# Design review: a helical minibinder against an Fe-S oxidoreductase

The starting design was a 68-residue minibinder that laid two helices and a short tail against a Microbacteriaceae Fe-S oxidoreductase, or possibly one domain of it. All structures and binding outcomes here were computed predictions, not measurements.

Target sequence: MLSPVVALPGYWFATACALVWGGILSRGRVSRTGGLIVARGCPRWAFGRAGTTIGAVYLTRDHLATAVLQHESVHRAQWRHYGLAFIPLYVAAGQDAARNRFEIEAGLENGGYR

Starting design: NPHHRSEEYRRRVLRVLAVASLGLYFAYMYRAVRAERRGAGPEEVRRLLRRAARHGFEAILALAQLQN

Structure prediction before any mutation:
Amino acid sequence: MLSPVVALPGYWFATACALVWGGILSRGRVSRTGGLIVARGCPRWAFGRAGTTIGAVYLTRDHLATAVLQHESVHRAQWRHYGLAFIPLYVAAGQDAARNRFEIEAGLENGGYR
Amino acid sequence: NPHHRSEEYRRRVLRVLAVASLGLYFAYMYRAVRAERRGAGPEEVRRLLRRAARHGFEAILALAQLQN
């Protein structure tokens, strides 16, 4: 298991990238909800579904329900825990959300998969 | 359905891109550390770091398309 010293630089890099990219795509509509930074009003082409969480930043068009934010907050914790290693681990966990352990951990119902 | 097969191919490409770009990120980070330890000028180290950052950003963008 990665220690915080190894994972945190990757988490901060991902967060910085997502702040720049999400800040541009959201046209500055960025706010905080707890530990999660939300960039709303992003175009749908920027992500595969309703939105995406990169580091501490959740990019979405308009999916701001509490259940969704709870789901995405788990993804932030996963990024914080794994750093950039989250990328290959997520890929290896598969493309079926119902079988991807990271999506299951975040709560399939909260993510709109059920 | 041709749409579903085309989308499946696209996602396979994105998975490869995510992992390969991350590998390049780490490769350029390693080269930057080596250059700094060799006493290379700050411009060379900065150039290597910019290339690493570009590839890291590419990996992140690919993941954003794959995240469910």
């Amino acid at each position: 298991m990665l220690s915080p010293v190894v994972a945190l630089p990757g988490y901060w890099f991902a967060t910085a990238c997502a702040l720049v990219w999400g800040g541009i795509l959201s046209r500055g509509r960025v706010s905080r909800t707890g530990g999660l930074i939300v960039a709303r009003g992003c175009p749908r082409w920027a992500f595969g579904r309703a939105g995406t969480t990169i580091g501490a930043v959740y990019l979405t068009r308009d999916h701001l329900a509490t259940a969704v934010l709870q789901h995405e907050s788990v993804h932030r914790a996963q990024w914080r825990h794994y750093g950039l290693a989250f990328i290959p681990l997520y890929v290896a966990a598969g493309q079926d959300a119902a079988r991807n352990r990271f999506e299951i951990e975040a709560g399939l119902e909260n993510g709109g998969y059920r | 359905n041709p749409h579903h097969r085309s989308e499946e191919y696209r996602r396979r490409v994105l998975r490869v891109l995510a992992v390969a770009s991350l590998g390049l990120y780490f490769a350029y980070m390693y080269r930057a550390v080596r250059a700094e330890r060799r006493g290379a000028g700050p411009e060379e180290v900065r150039r290597l770091l910019r290339r690493a950052a570009r590839h890291g950003f590419e990996a992140i963008l690919a993941l954003a398309q794959l995240q469910n």

The binder's first helix ran along target Leu84, Pro88 and Val91. Its second covered a hydrophobic surface including target Phe13, Cys17, Trp21, Ile54 and Trp79, while binder Gln65 and Gln67 hydrogen-bonded to the target's backbone.

## R15H/A59D

Binder Arg15 lay against target Val91 and Gln95, and Ala59 grazed target Ile87. After R15H/A59D, the binder likely bound far more loosely. No reliable pose emerged, but aspartate may have been costly to bury beside a hydrophobic residue.

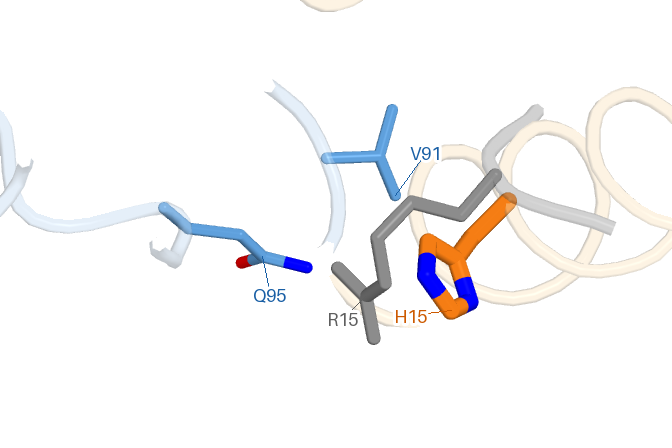
R15H beside target Val91 and Gln95, with the old side chain gray, the new one orange and target residues blue. The close-ups each come from a single predicted structure, whose polar contacts are dashed; some don't hold up in repeat predictions, and the text doesn't count them.

## I60L/N68L

Binder Ile60 touched target Phe13, Ala14, Cys17 and Ile54; Asn68 met target Arg49 and bonded through its backbone to Tyr90. For this candidate, predicted affinity rose over the start, making it the incumbent.

Leu60 additionally reached target Trp79. Leu68 added backbone hydrogen bonds to target Arg49 and Tyr113 and rested against Gln95, Ala97, Glu103 and Tyr113. The broader contact may have helped, though neither mutation was tested alone.

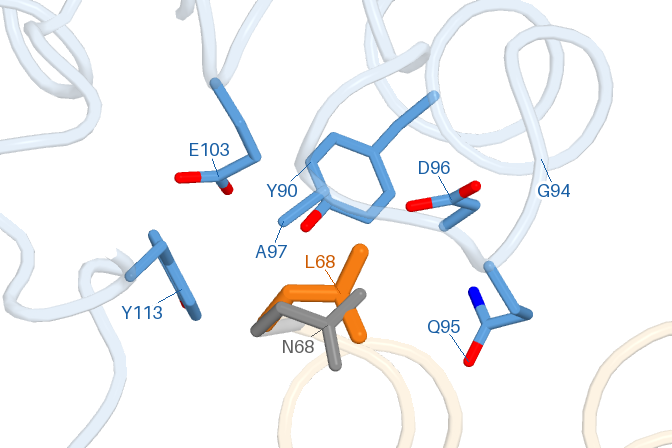
N68L among target Tyr90, Gln95, Ala97, Glu103 and Tyr113.

## L61E/L66F

Binder Leu61 leaned on target Trp21, and the Leu66 backbone bonded to target Gln95. With this pair tried, binding dropped, per the model. Glu61 still met the tryptophan and Phe66 reached target Tyr90, Val91 and Gln95, but binder Gln67 lost its bond to target Thr53. That loss, or a charge against the aromatic ring, may have outweighed the new packing.

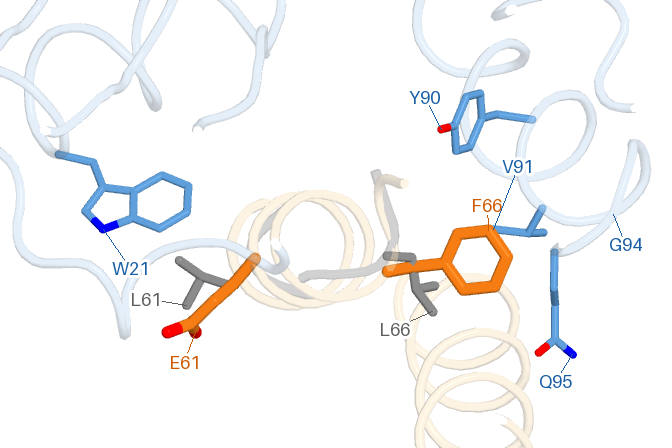
L61E and L66F with target Trp21, Tyr90, Val91 and Gln95.

## A53E/A64S/Q65Y

Binder Ala53 brushed target Phe13, Ala64 sat against target Trp21 and Thr52 with a backbone bond to Gly48, and Gln65 bonded to the target backbone at Trp45 and Ala46. When these mutations were applied, the interaction was expected to weaken.

All three new side chains made contact, but the bonds to target Gly48 and Ala46 disappeared. Added bulk probably could not replace them.

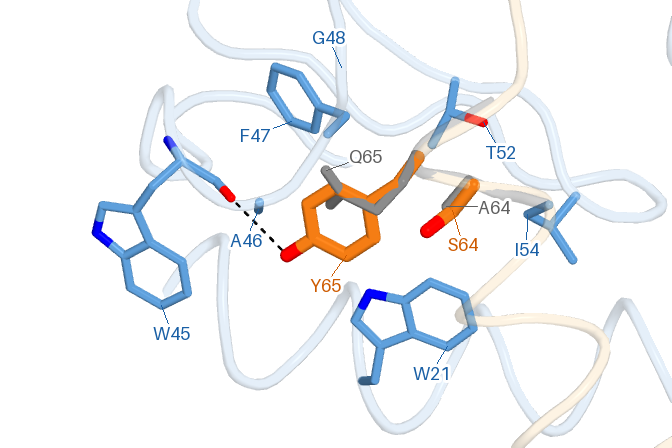
A64S and Q65Y near target Trp21, Trp45, Ala46, Gly48 and Thr52.

## L22Y/L63P/Q67L

Binder Leu22 touched target Leu84, Ile87 and Pro88; Leu63 touched target Trp79, Ile87 and Tyr90; Gln67 bonded to target Thr52 and Thr53. This combination greatly weakened predicted affinity. The binder could not be placed with confidence. Proline plausibly disrupted the second helix, and leucine could not supply glutamine's side-chain hydrogen bonds.

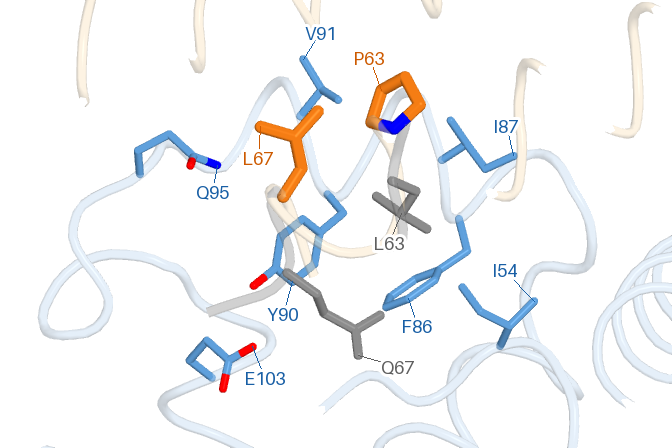
Q67L and L63P laid onto the earlier design's pose, near target Ile54, Phe86, Ile87 and Tyr90.

## L60V/Q67F

Binder Leu60 filled the patch between target Phe13 and Trp79, while Gln67 held target Thr52 and Thr53. For L60V/Q67F, the model expected binding to fall sharply. It found no convincing pose; valine may have underfilled the patch while phenylalanine removed a polar anchor.

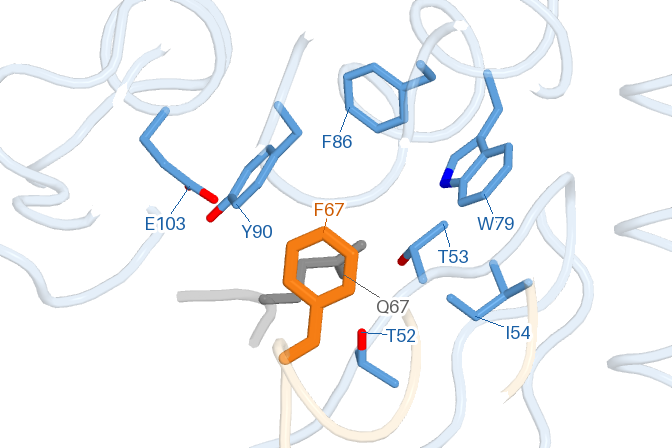
Q67F with target Thr52, Thr53, Trp79 and Tyr90.

## A18W/L61Y/L63E

Binder Ala18 skimmed target Ile87 and Val91, Leu61 met target Trp21, and Leu63 nestled among target Trp79, Ile87 and Tyr90. After these mutations, the binder likely bound much more loosely, and its placement was uncertain. Burying glutamate among hydrophobic residues was a plausible cause, as was crowding by the new aromatics.

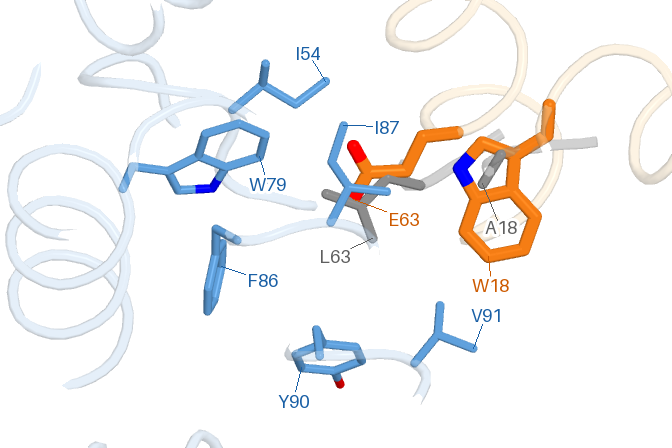
L63E and A18W near target Trp79, Ile87, Tyr90 and Val91.

## S21H/L22T/L63M

Binder Ser21 had no consistent target contact, whereas Leu22 and Leu63 both touched target Ile87 and nearby hydrophobic residues. For this candidate, computed affinity rose relative to the incumbent, and all three mutations were carried forward.

Met63 kept leucine's partners and added target Ile54 and Phe86. Thr22 gave up target Ile87, His21 remained unengaged, and binder Arg15 gained a hydrogen bond to target Gln95. Flexible methionine may have filled the pocket better, but its contribution was not isolated.

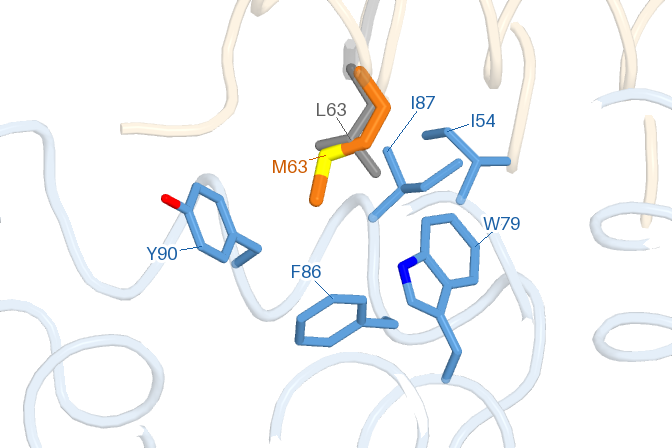
L63M among target Ile54, Trp79, Phe86, Ile87 and Tyr90.

## F26Y/L68F

Binder Phe26 rested on target Leu84 and Ala85, and the Leu68 backbone bonded to target Arg49, Tyr90 and Tyr113. With F26Y/L68F tried, modelled binding held about steady, and the incumbent stayed. Tyr26 hydrogen-bonded to both partners' backbones, while Phe68 made broad contact but kept only the bond to target Tyr90. Gains and losses may have cancelled.

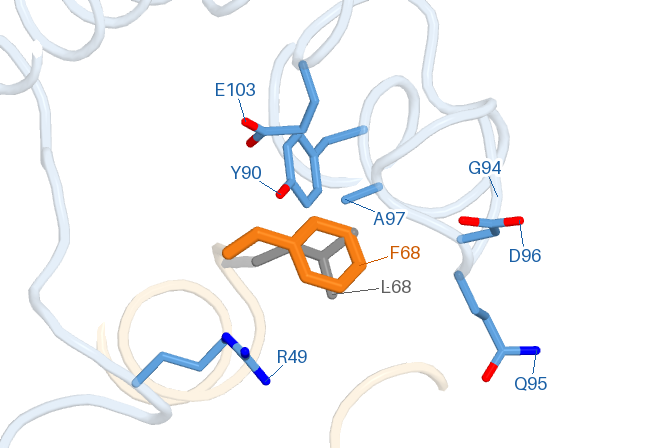
L68F beside target Arg49, Tyr90, Gln95, Asp96 and Ala97.

## L61V/Q67L

Binder Leu61 touched target Trp21, and Gln67 bonded to the target strand at Thr52 and Thr53. When both were replaced, the interaction was predicted to weaken. Val61 retained its contact, but Leu67 lay against target Thr52 and Tyr90 without hydrogen bonds. Binder Leu60 and Met63 both lost target Ile54, suggesting that the glutamine helped seat the helix.

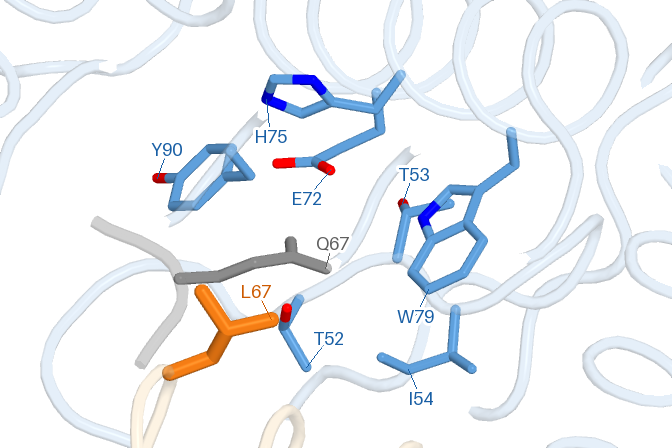
Q67L near target Thr52, Thr53, Ile54 and Tyr90.

## R15I/Q67Y

Binder Arg15 touched target Val91 and bonded to Gln95; Gln67 bonded to target Thr52 and Thr53. This pair cut predicted affinity steeply. Ile15 kept only target Val91, and Tyr67 touched only target Tyr90. Losing hydrogen bonds at two separate sites probably explained the decline.

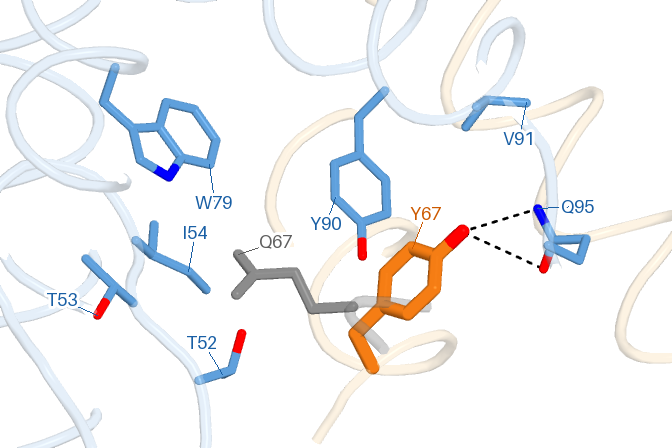
Q67Y with target Thr52, Thr53 and Tyr90.

## L24R/L48H/L68Q

Binder Leu24 and Leu48 made no lasting target contact, while Leu68 lay against target Tyr90, Gln95, Ala97 and Glu103. For this candidate, the model expected binding to hold, and it was not adopted.

Arg24 and His48 stayed off the interface. Gln68 rested only on target Ala97 but kept backbone bonds to Tyr90 and Tyr113, suggesting that the terminal side chain's packing mattered little.

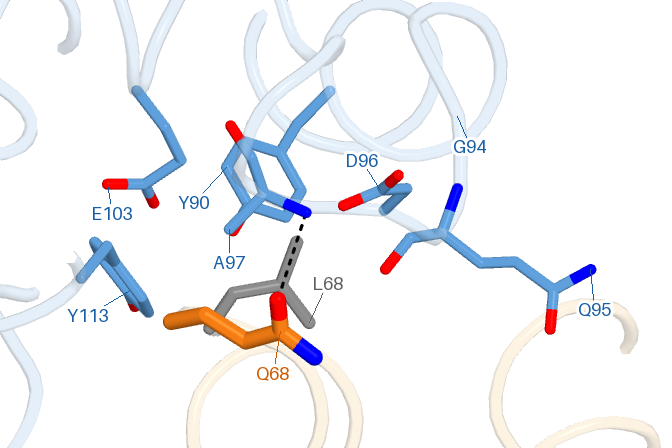
L68Q near target Tyr90, Ala97 and Tyr113.

## L60K/L61V/Q67E

Binder Leu60 occupied the patch around target Cys17, Leu61 met target Trp21, and Gln67 bonded to the target strand. After these mutations, the binder likely bound far more loosely, with no dependable pose. Lysine may have buried a charge, and glutamate lacked glutamine's hydrogen-bond donor.

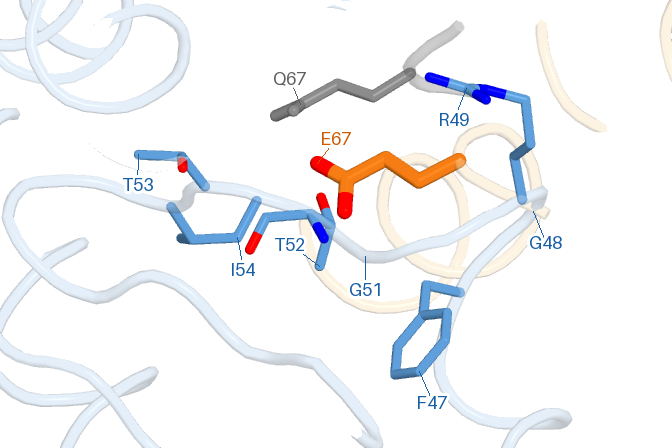
Q67E laid onto the earlier design's pose, beside target Gly48, Thr52 and Thr53.

## L60I/L61M/L68V

Binder Leu60 reached target Trp79, Leu61 touched target Trp21, and Leu68 bonded to target Arg49, Tyr90 and Tyr113. For this candidate, predicted affinity stayed roughly level with the incumbent, which was retained.

Ile60 lost only target Trp79, Met61 kept its partner, and Val68 preserved all three backbone bonds despite less packing. These conservative swaps apparently maintained the essential fit.

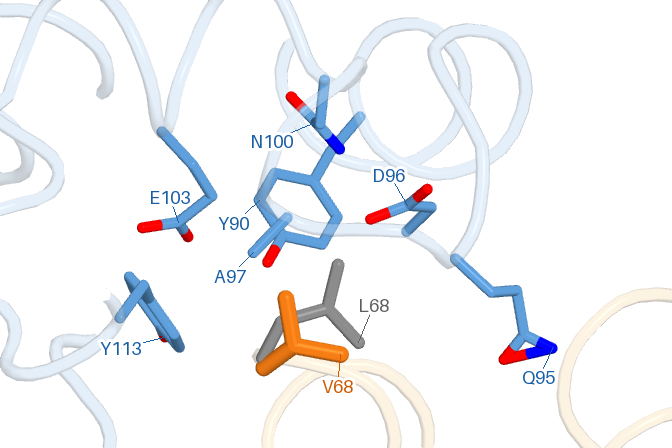
L68V beside target Tyr90, Ala97, Glu103 and Tyr113.

## L61A/Q65M/L66V

Binder Leu61 met target Trp21, Gln65 bonded to target Trp45 and Ala46, and Leu66 grazed target Tyr90 and Val91. With this set tried, binding dropped, per the model. Ala61 still touched the tryptophan, but Met65 and Val66 found no stable partners. The binder shifted, its Leu60 and Met63 leaving target Ile54, perhaps because the glutamine's bonds had held it in register.

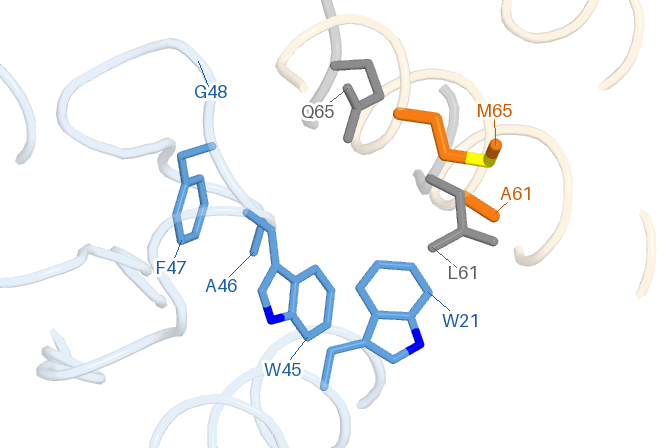
Q65M and L61A near target Trp21, Trp45, Ala46 and Phe47.

## Y25V/Q67F

Binder Tyr25 rested on target Leu84, and Gln67 bonded to target Thr52 and Thr53. When Y25V/Q67F was applied, the interaction was expected to weaken greatly. Val25 scarcely reached its partner, Phe67 touched only target Tyr90, and the pose moved. An aromatic ring again seemed a poor substitute for the strand-binding amide.

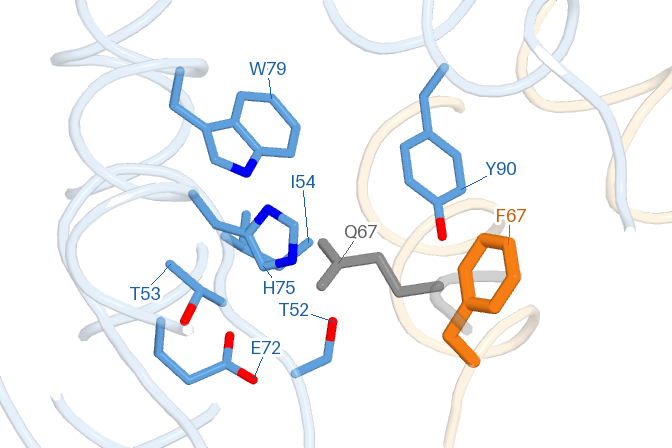
Q67F among target Thr52, Thr53, His75, Trp79 and Tyr90.

## The final design

The best design combined I60L/N68L with S21H/L22T/L63M. It had a confidently modelled interface and was predicted to bind far better than the start.

Final sequence: NPHHRSEEYRRRVLRVLAVAHTGLYFAYMYRAVRAERRGAGPEEVRRLLRRAARHGFEALLAMAQLQL

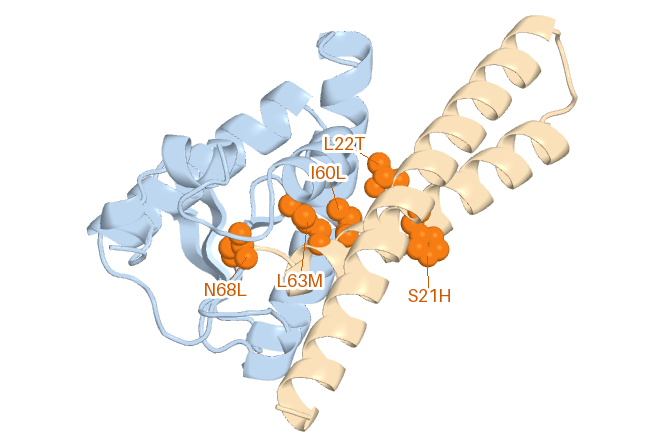
The whole final complex, with the target pale blue, the binder pale orange and side chains that differ from the start as orange spheres.

## What this target wants from a binder

The predictions favored a hydrophobic second helix: leucine or isoleucine at binder position 60, leucine or methionine at 61 against target Trp21, methionine at 63 reaching target Ile54 and Phe86, and a small alanine at 64. On the first helix, binder Arg15, Val19, Thr22, Tyr25 and Phe26 covered the target surface from Leu84 to Gln95.

They also favored glutamines at binder positions 65 and 67, bonded to the target's backbone. Every candidate replacing either fared worse, although each carried other mutations. Position 68 was more forgiving, accepting leucine, phenylalanine, glutamine or valine with its backbone bonded to target Tyr90.

With the caveat that no mutation was tested alone, the predictions argued against charges at binder positions 59, 60, 61 and 63, proline within the second helix, and especially aromatic replacements for Gln67.